Side-chain replacements in a nanobody against a DUF91 protein

The target is the DUF91 domain-containing protein from Candidatus Woesearchaeota archaeon: MYVEELSSIIEDEYDFVLRNIPIYSKRNRLVGEIDLMGIKDDKIDVYEVKCSHRIVKAQKQLKKIKKYYKDKVRNTFFFCGESGALLSV

The starting nanobody, numbered sequentially rather than by an antibody scheme: QVQLVESGGGLVQPGGSLRLSCVDSRSILSVGENNWYRQAPGKERELVAALLIDGSTNYADSVKGRFTISRDNAKNTVYLQMRDLKPEDTAVYYCNLRFGGSRENGPWGQGTQVTVSS

Here is the predicted structure of the unmutated complex.
Amino acid sequence: MYVEELSSIIEDEYDFVLRNIPIYSKRNRLVGEIDLMGIKDDKIDVYEVKCSHRIVKAQKQLKKIKKYYKDKVRNTFFFCGESGALLSV
Amino acid sequence: QVQLVESGGGLVQPGGSLRLSCVDSRSILSVGENNWYRQAPGKERELVAALLIDGSTNYADSVKGRFTISRDNAKNTVYLQMRDLKPEDTAVYYCNLRFGGSRENGPWGQGTQVTVSS
């Protein structure tokens, strides 16, 4: 629900928007999930979506995503579904 | 909208070579896993080659040592260099861009025919 709402808000900013993308280690273990990814100009923006304002947990997940995608990550954001807040983190 | 366009297919004699190209109109190839699949008539589509985000590659056993996947970011193009082609390599070849393990795979191309015949 919140991911779809955010997707419709941001979709005009990107060439491609994807949802719920799992990230696996080299040993094929799930290590994280991207809630929403916007793709433009060979870079990605990553959005973590939570029902409540849990920035610390979101930042931990974003760190894992940055480790996987490295220099392909342009911006990282947190979206609080309850408040509608969208923060650069 | 992202479009992937394959080219470079054709008719070639056994032992010959072809280089397939997959061009991306939106410059997103490097942010996903780049794959080549093939499908022969009456058979299931099979993965032939993959170029992962970390630069590592995977190949089907049937093509290992003969096919090479590569990417030229300046041209927004992924290549499949095919050498020592055999009749069993005859198929429609498709490129695909996959973003992690998403349930919704990224875009596919429409395919290019490769025919290996004497």

All structures and binding effects described here are computed predictions; none has been measured.

1. L29I+S30Q+S102N versus the starting design: the predicted advantage goes to the variant. In CDR1, Gln30 keeps serine's hydrogen bonds to target Asp42 and Lys72, and its longer side chain also rests against Asp42. Binder Ile28 gains a backbone hydrogen bond to that aspartate, while position 29 still only grazes it. In CDR3, position 102 moves from target Ile21 to Tyr24. All three replacements carry forward, their contributions unresolved.

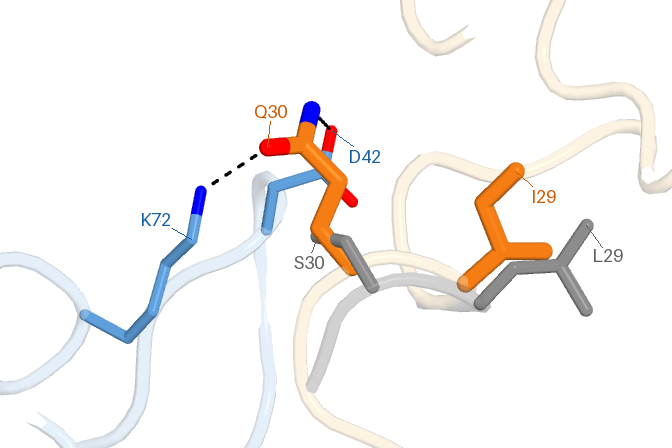
S30Q and L29I beside target Asp42 and Lys72, with old side chains gray, new ones orange and target residues blue. The close-ups each come from a single predicted structure, whose polar contacts are dashed; a bond that most other predictions lack is treated as absent in the text.

2. R26H+S27Y+Q30Y brings a large predicted loss in complex formation relative to the best design so far. Binder Arg26 had formed a salt bridge with target Asp15, while Ser27 and Gln30 hydrogen-bonded to target Asp42. Three rings may fit poorly on this polar surface, but the variant has no reliable modelled placement to confirm that.

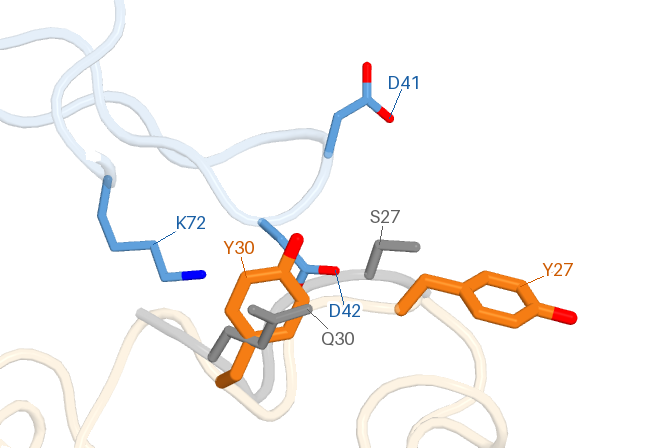
Q30Y and S27Y overlaid on the earlier pose, near target Asp41, Asp42 and Lys72.

3. Predicted affinity for the I28T+V31N+G101R variant goes down sharply, and its position on the target is uncertain. Binder Ile28 and Val31 had covered target Ile39, with Val31 also reaching Ile44, so polar replacements plausibly weaken a hydrophobic patch. Arginine could also disturb the backbone hydrogen bond between binder Gly101 and target Pro22.

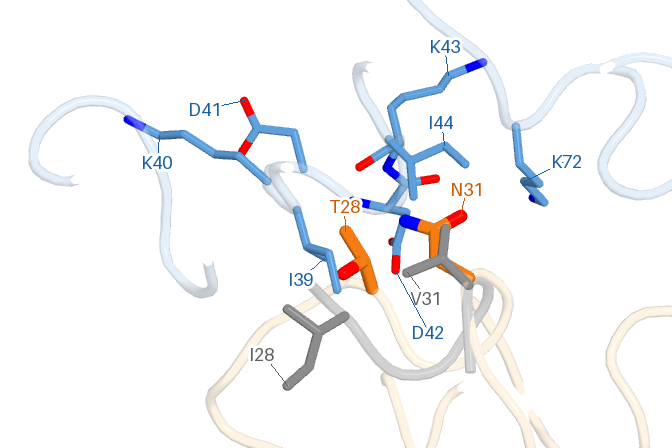
V31N and I28T overlaid on the earlier pose, near target Ile39 through Ile44 and Lys72.

4. Q30Y+S56T+F99E is computed to be strongly unfavorable, and no dependable complex emerges. Binder Phe99 had lain against target Phe16, Leu18 and Ile39, where burying a charged glutamate should be costly. Losing Gln30's hydrogen bonds could matter too, whereas binder Ser56 had only brushed target Lys26.

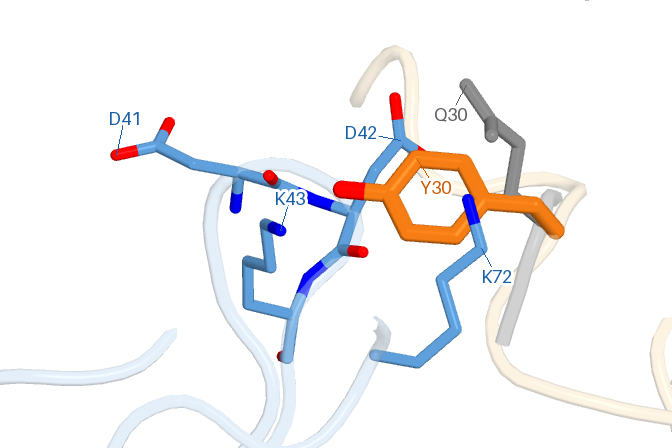
Q30Y overlaid on the earlier pose, near target Asp41, Asp42, Lys43 and Lys72.

5. S56N+G100D+N102H versus the best design so far: predicted binding heavily favors the existing design. Binder Gly100 had skimmed target Ile21, Pro22, Ile23 and Tyr69, and Asn102 had leaned on target Tyr24. Aspartate may add unwelcome bulk and charge beside this largely nonpolar stretch, although the variant cannot be placed with confidence.

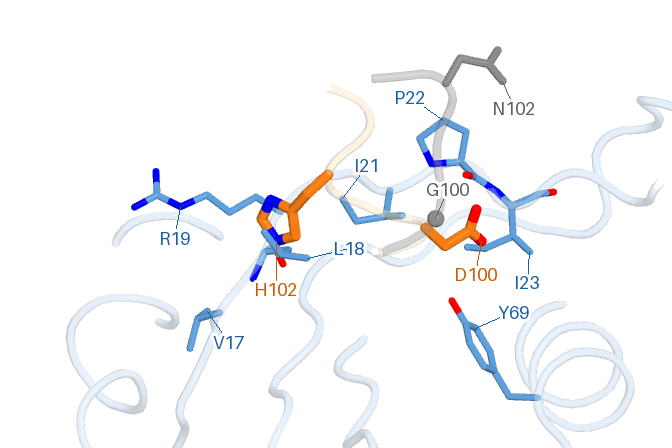
G100D and N102H overlaid on the earlier pose, near target Ile21, Pro22, Ile23 and Tyr69.

6. For S27D+N102P+G106A, the expected consequence is a large loss of binding. Binder Ser27 had touched target Asp41 and paired with the backbone of Asp42, so another acid here could be repelled. Proline and alanine also restrict the shapes CDR3 can adopt. Without a trustworthy structure, either explanation remains possible.

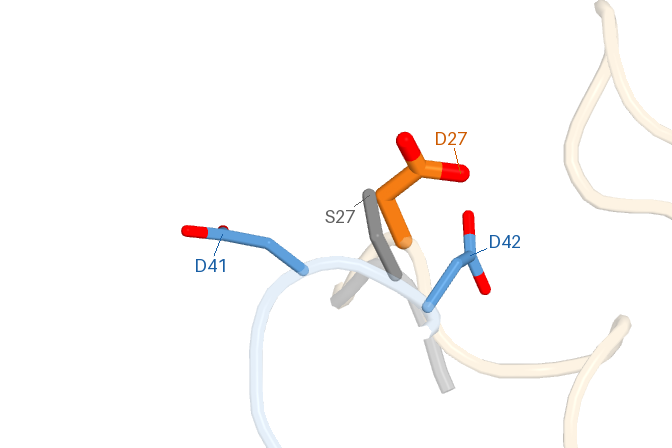
S27D overlaid on the earlier pose, near target Asp41 and Asp42.

7. Predicted affinity for the R26H+I28H+G100T variant falls steeply, leaving no clear binding arrangement. Histidine is mostly neutral, making it a poor substitute for binder Arg26 opposite target Asp15. It is also more polar than binder Ile28, which had covered target Ile39. Threonine may additionally crowd the space around binder position 100.

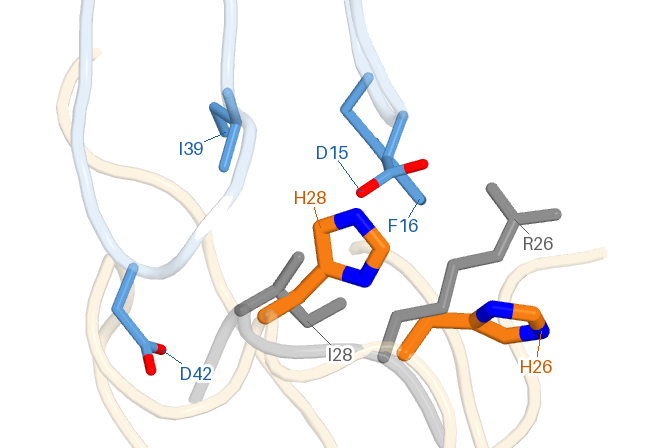
I28H and R26H overlaid on the earlier pose, near target Asp15, Phe16, Ile39 and Asp42.

8. G106Y alone is strongly unfavorable for modelled binding, and the complex is no longer well defined. Binder Gly106 had made only glancing contact with target Phe16, too little to explain the loss. Its value may lie in its small size or its backbone flexibility.

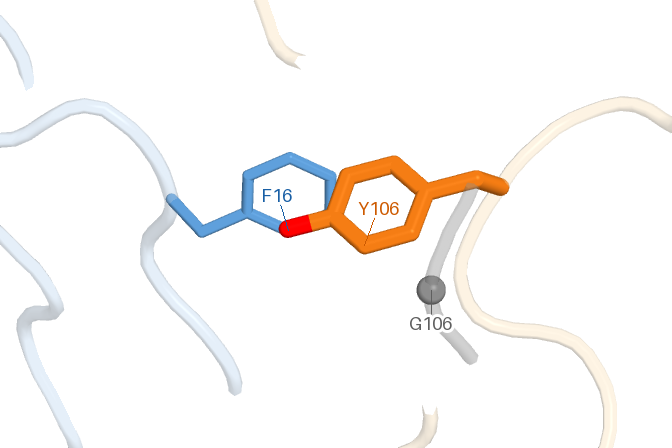
G106Y overlaid on the earlier pose, near target Phe16.

9. Q30N+F99Y+G106M versus the best design so far: the variant is at a predicted disadvantage. Binder Tyr99 keeps target Leu18 and Ile39 and gains Met37, but leaves Phe16, which binder Met106 now touches. CDR3 gains backbone hydrogen bonds to target Tyr68 and Tyr69. Although Asn30 still bonds to target Asp42 and Lys72, CDR1 loses its salt bridge to Asp15 and backbone bonds to Asp42. Binder Arg71 also approaches the like-charged target Lys72. These costs apparently outweigh the gains.

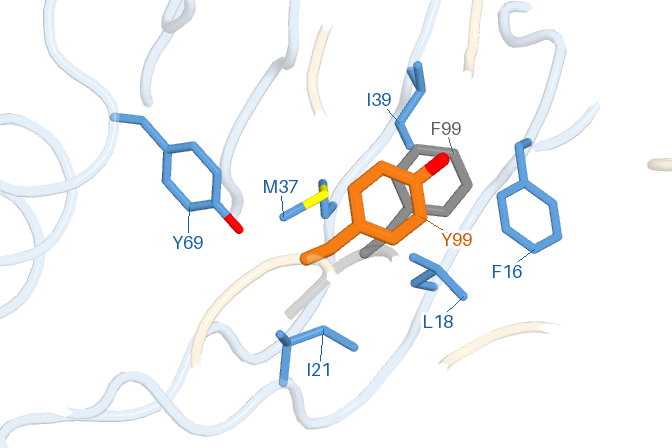
F99Y among target Phe16, Leu18, Met37 and Ile39.

10. N105H produces a large computed loss in complex formation, with no convincing placement. Binder Asn105 had only skirted target Phe16, Leu18 and Ile21, so its contacts do not explain the result. The larger ring may upset the local shape of CDR3.

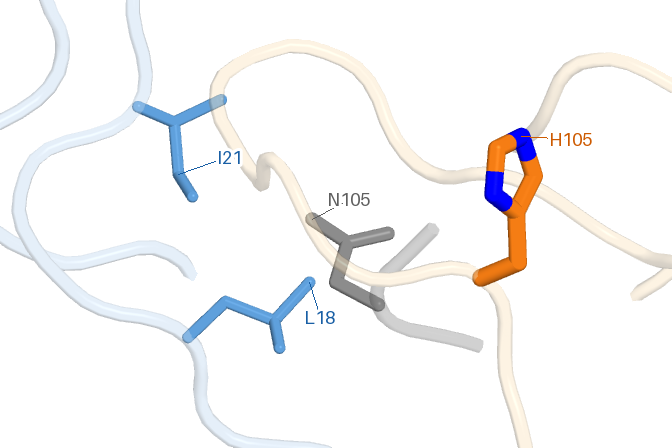
N105H overlaid on the earlier pose, near target Leu18 and Ile21.

11. Predicted affinity for the I53L+G100R+G106T variant drops greatly, and its bound geometry is unreliable. In CDR2, Ile53 had rested on target Tyr68 and Tyr69, and leucine preserves that hydrophobic character. The likelier culprits are the side chains added at two CDR3 glycines that had lightly touched the target.

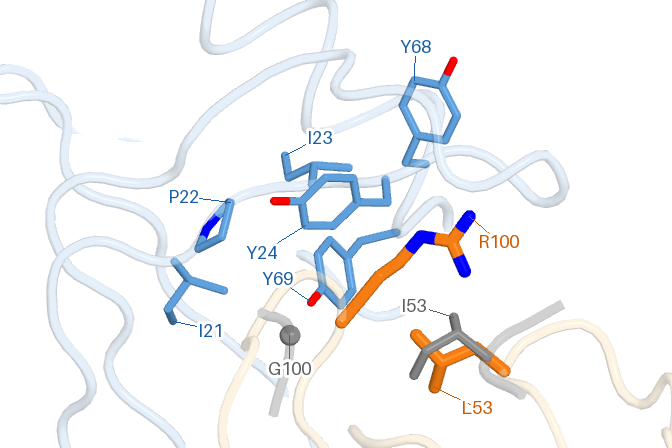
G100R and I53L near target Ile21 through Tyr24, Tyr68 and Tyr69.

12. R26K+I29L+I53F is favorable for predicted binding and carries forward. Binder Phe53 keeps both target tyrosines and also reaches Lys72, while the restored Leu29 makes a backbone hydrogen bond to target Asp42. Binder Phe99 adds target Met37, though Asn102 loosens from target Tyr24. Binder Lys26 still touches target Asp15 but lacks the salt bridge, which therefore appears dispensable here.

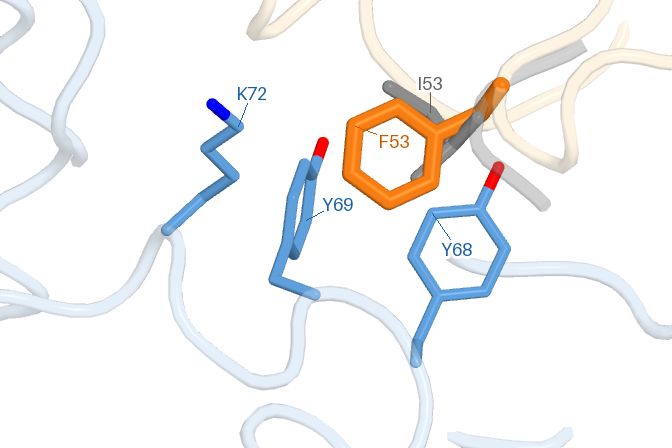
I53F beside target Tyr68, Tyr69 and Lys72.

13. Q30T+E33D+N102Y versus the best design so far: a predicted tie, so the replacements are not kept. Binder Thr30 preserves the side-chain hydrogen bonds to target Asp42 and Lys72, but positions 28 to 30 lose their backbone bonds to Asp42. Binder Tyr102 settles against target Pro22, perhaps compensating. Neither acid at binder position 33 makes steady contact.

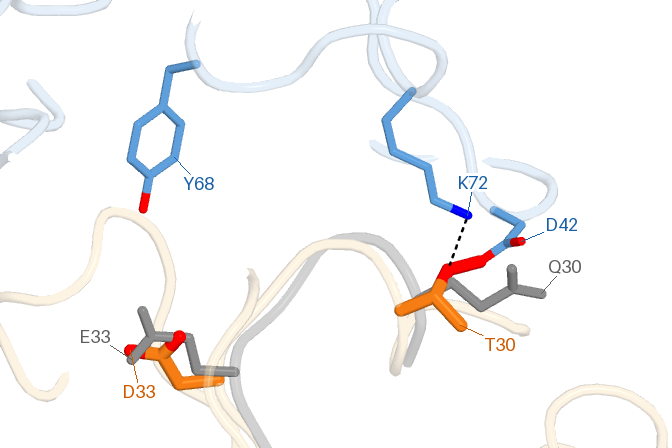
Q30T and E33D with target Asp42, Tyr68 and Lys72.

14. S27T+F99Y+R103K leads to a large predicted loss, with no credible complex. Binder Ser27 had adjoined target Asp41 and Asp42, and Arg103 had rested on target Pro22. At binder position 99, tyrosine brings a hydroxyl to a hydrophobic patch. Both variants containing it fare worse, which is suggestive, but neither isolates it.

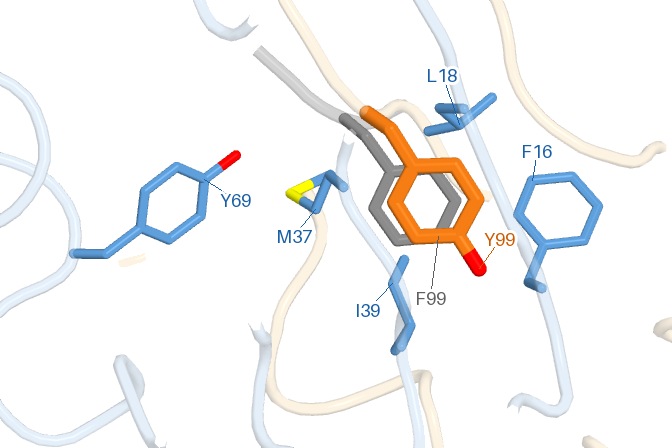
F99Y overlaid on the earlier pose, near target Phe16, Leu18, Met37 and Ile39.

15. Predicted affinity for the E33D+F53L variant goes up, and both replacements stay. Binder Leu53 gives up target Lys72 but retains Tyr68 and Tyr69, while Asp33 still has no steady partner. Binder Ser56 gains a hydrogen bond to target Lys26. Backbone pairing shifts from binder Gly101 with target Pro22 to binder Gly100 with target Tyr24, suggesting that the loops reseat. Leucine was therefore probably not the main problem in variant 11.

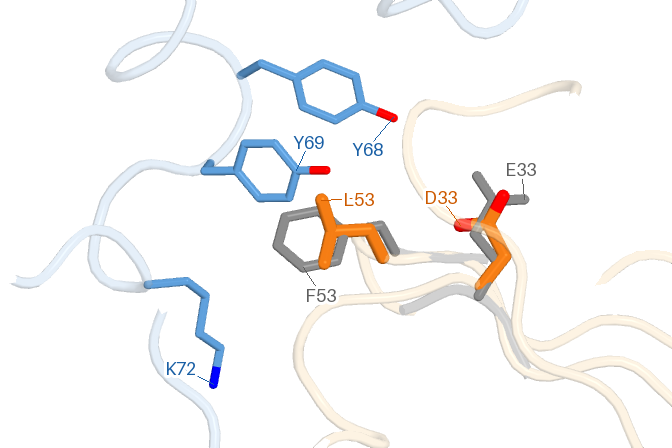
F53L and E33D with target Tyr68, Tyr69 and Lys72.

16. R98E is favorable for computed binding and is kept. Neither side chain steadily contacts the target, but binder Asn102 gains a hydrogen bond to the backbone of target Pro22. The charge reversal may act indirectly, through loop shape or longer-range electrostatics.

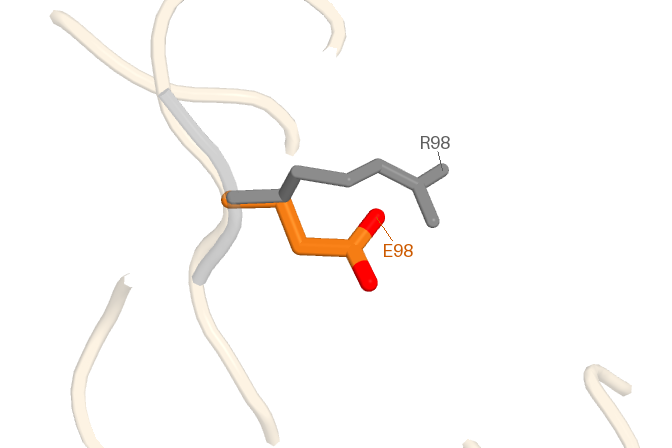
R98E, with no target residue close enough to draw.

Variant 16 is the best overall and is predicted to bind far better than the start. It carries R26K+S30Q+E33D+I53L+R98E+S102N: QVQLVESGGGLVQPGGSLRLSCVDSKSILQVGDNNWYRQAPGKERELVAALLLDGSTNYADSVKGRFTISRDNAKNTVYLQMRDLKPEDTAVYYCNLEFGGNRENGPWGQGTQVTVSS

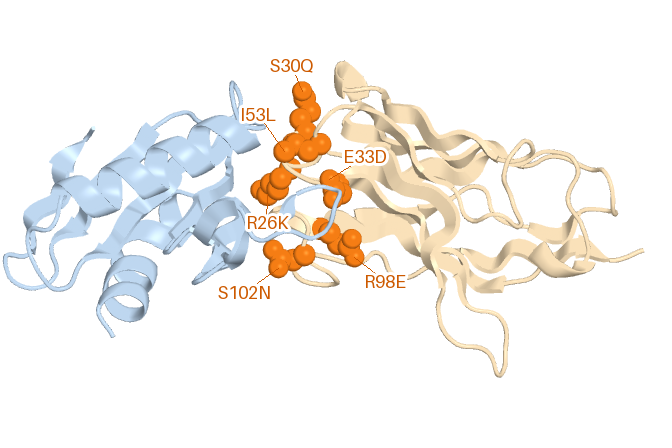
The final complex, with the target pale blue, the binder pale orange and side chains that differ from the start as orange spheres.

The predictions favor hydrophobic side chains on the target's strands: binder Phe99 against target Phe16, Leu18, Met37 and Ile39, with binder Ile28 and Val31 also covering Ile39. Binder position 53 suits a nonpolar residue such as leucine against the target's helical Tyr68 and Tyr69.

The target's loops favor polar partners. The CDR1 backbone bonds to target Asp42, binder Gln30 engages target Asp42 and Lys72, and binder Asp54 and Ser56 meet target Lys26. Away from direct contact, glutamate is preferred to arginine at binder position 98.

The predictions also favor keeping binder Asn105 and Gly106, where single bulky replacements are very costly. Less certainly, because the evidence comes from combined replacements, they argue against replacing binder Gly100, adding polarity at positions 28, 31 or 99, and putting tyrosine at 27 or 30.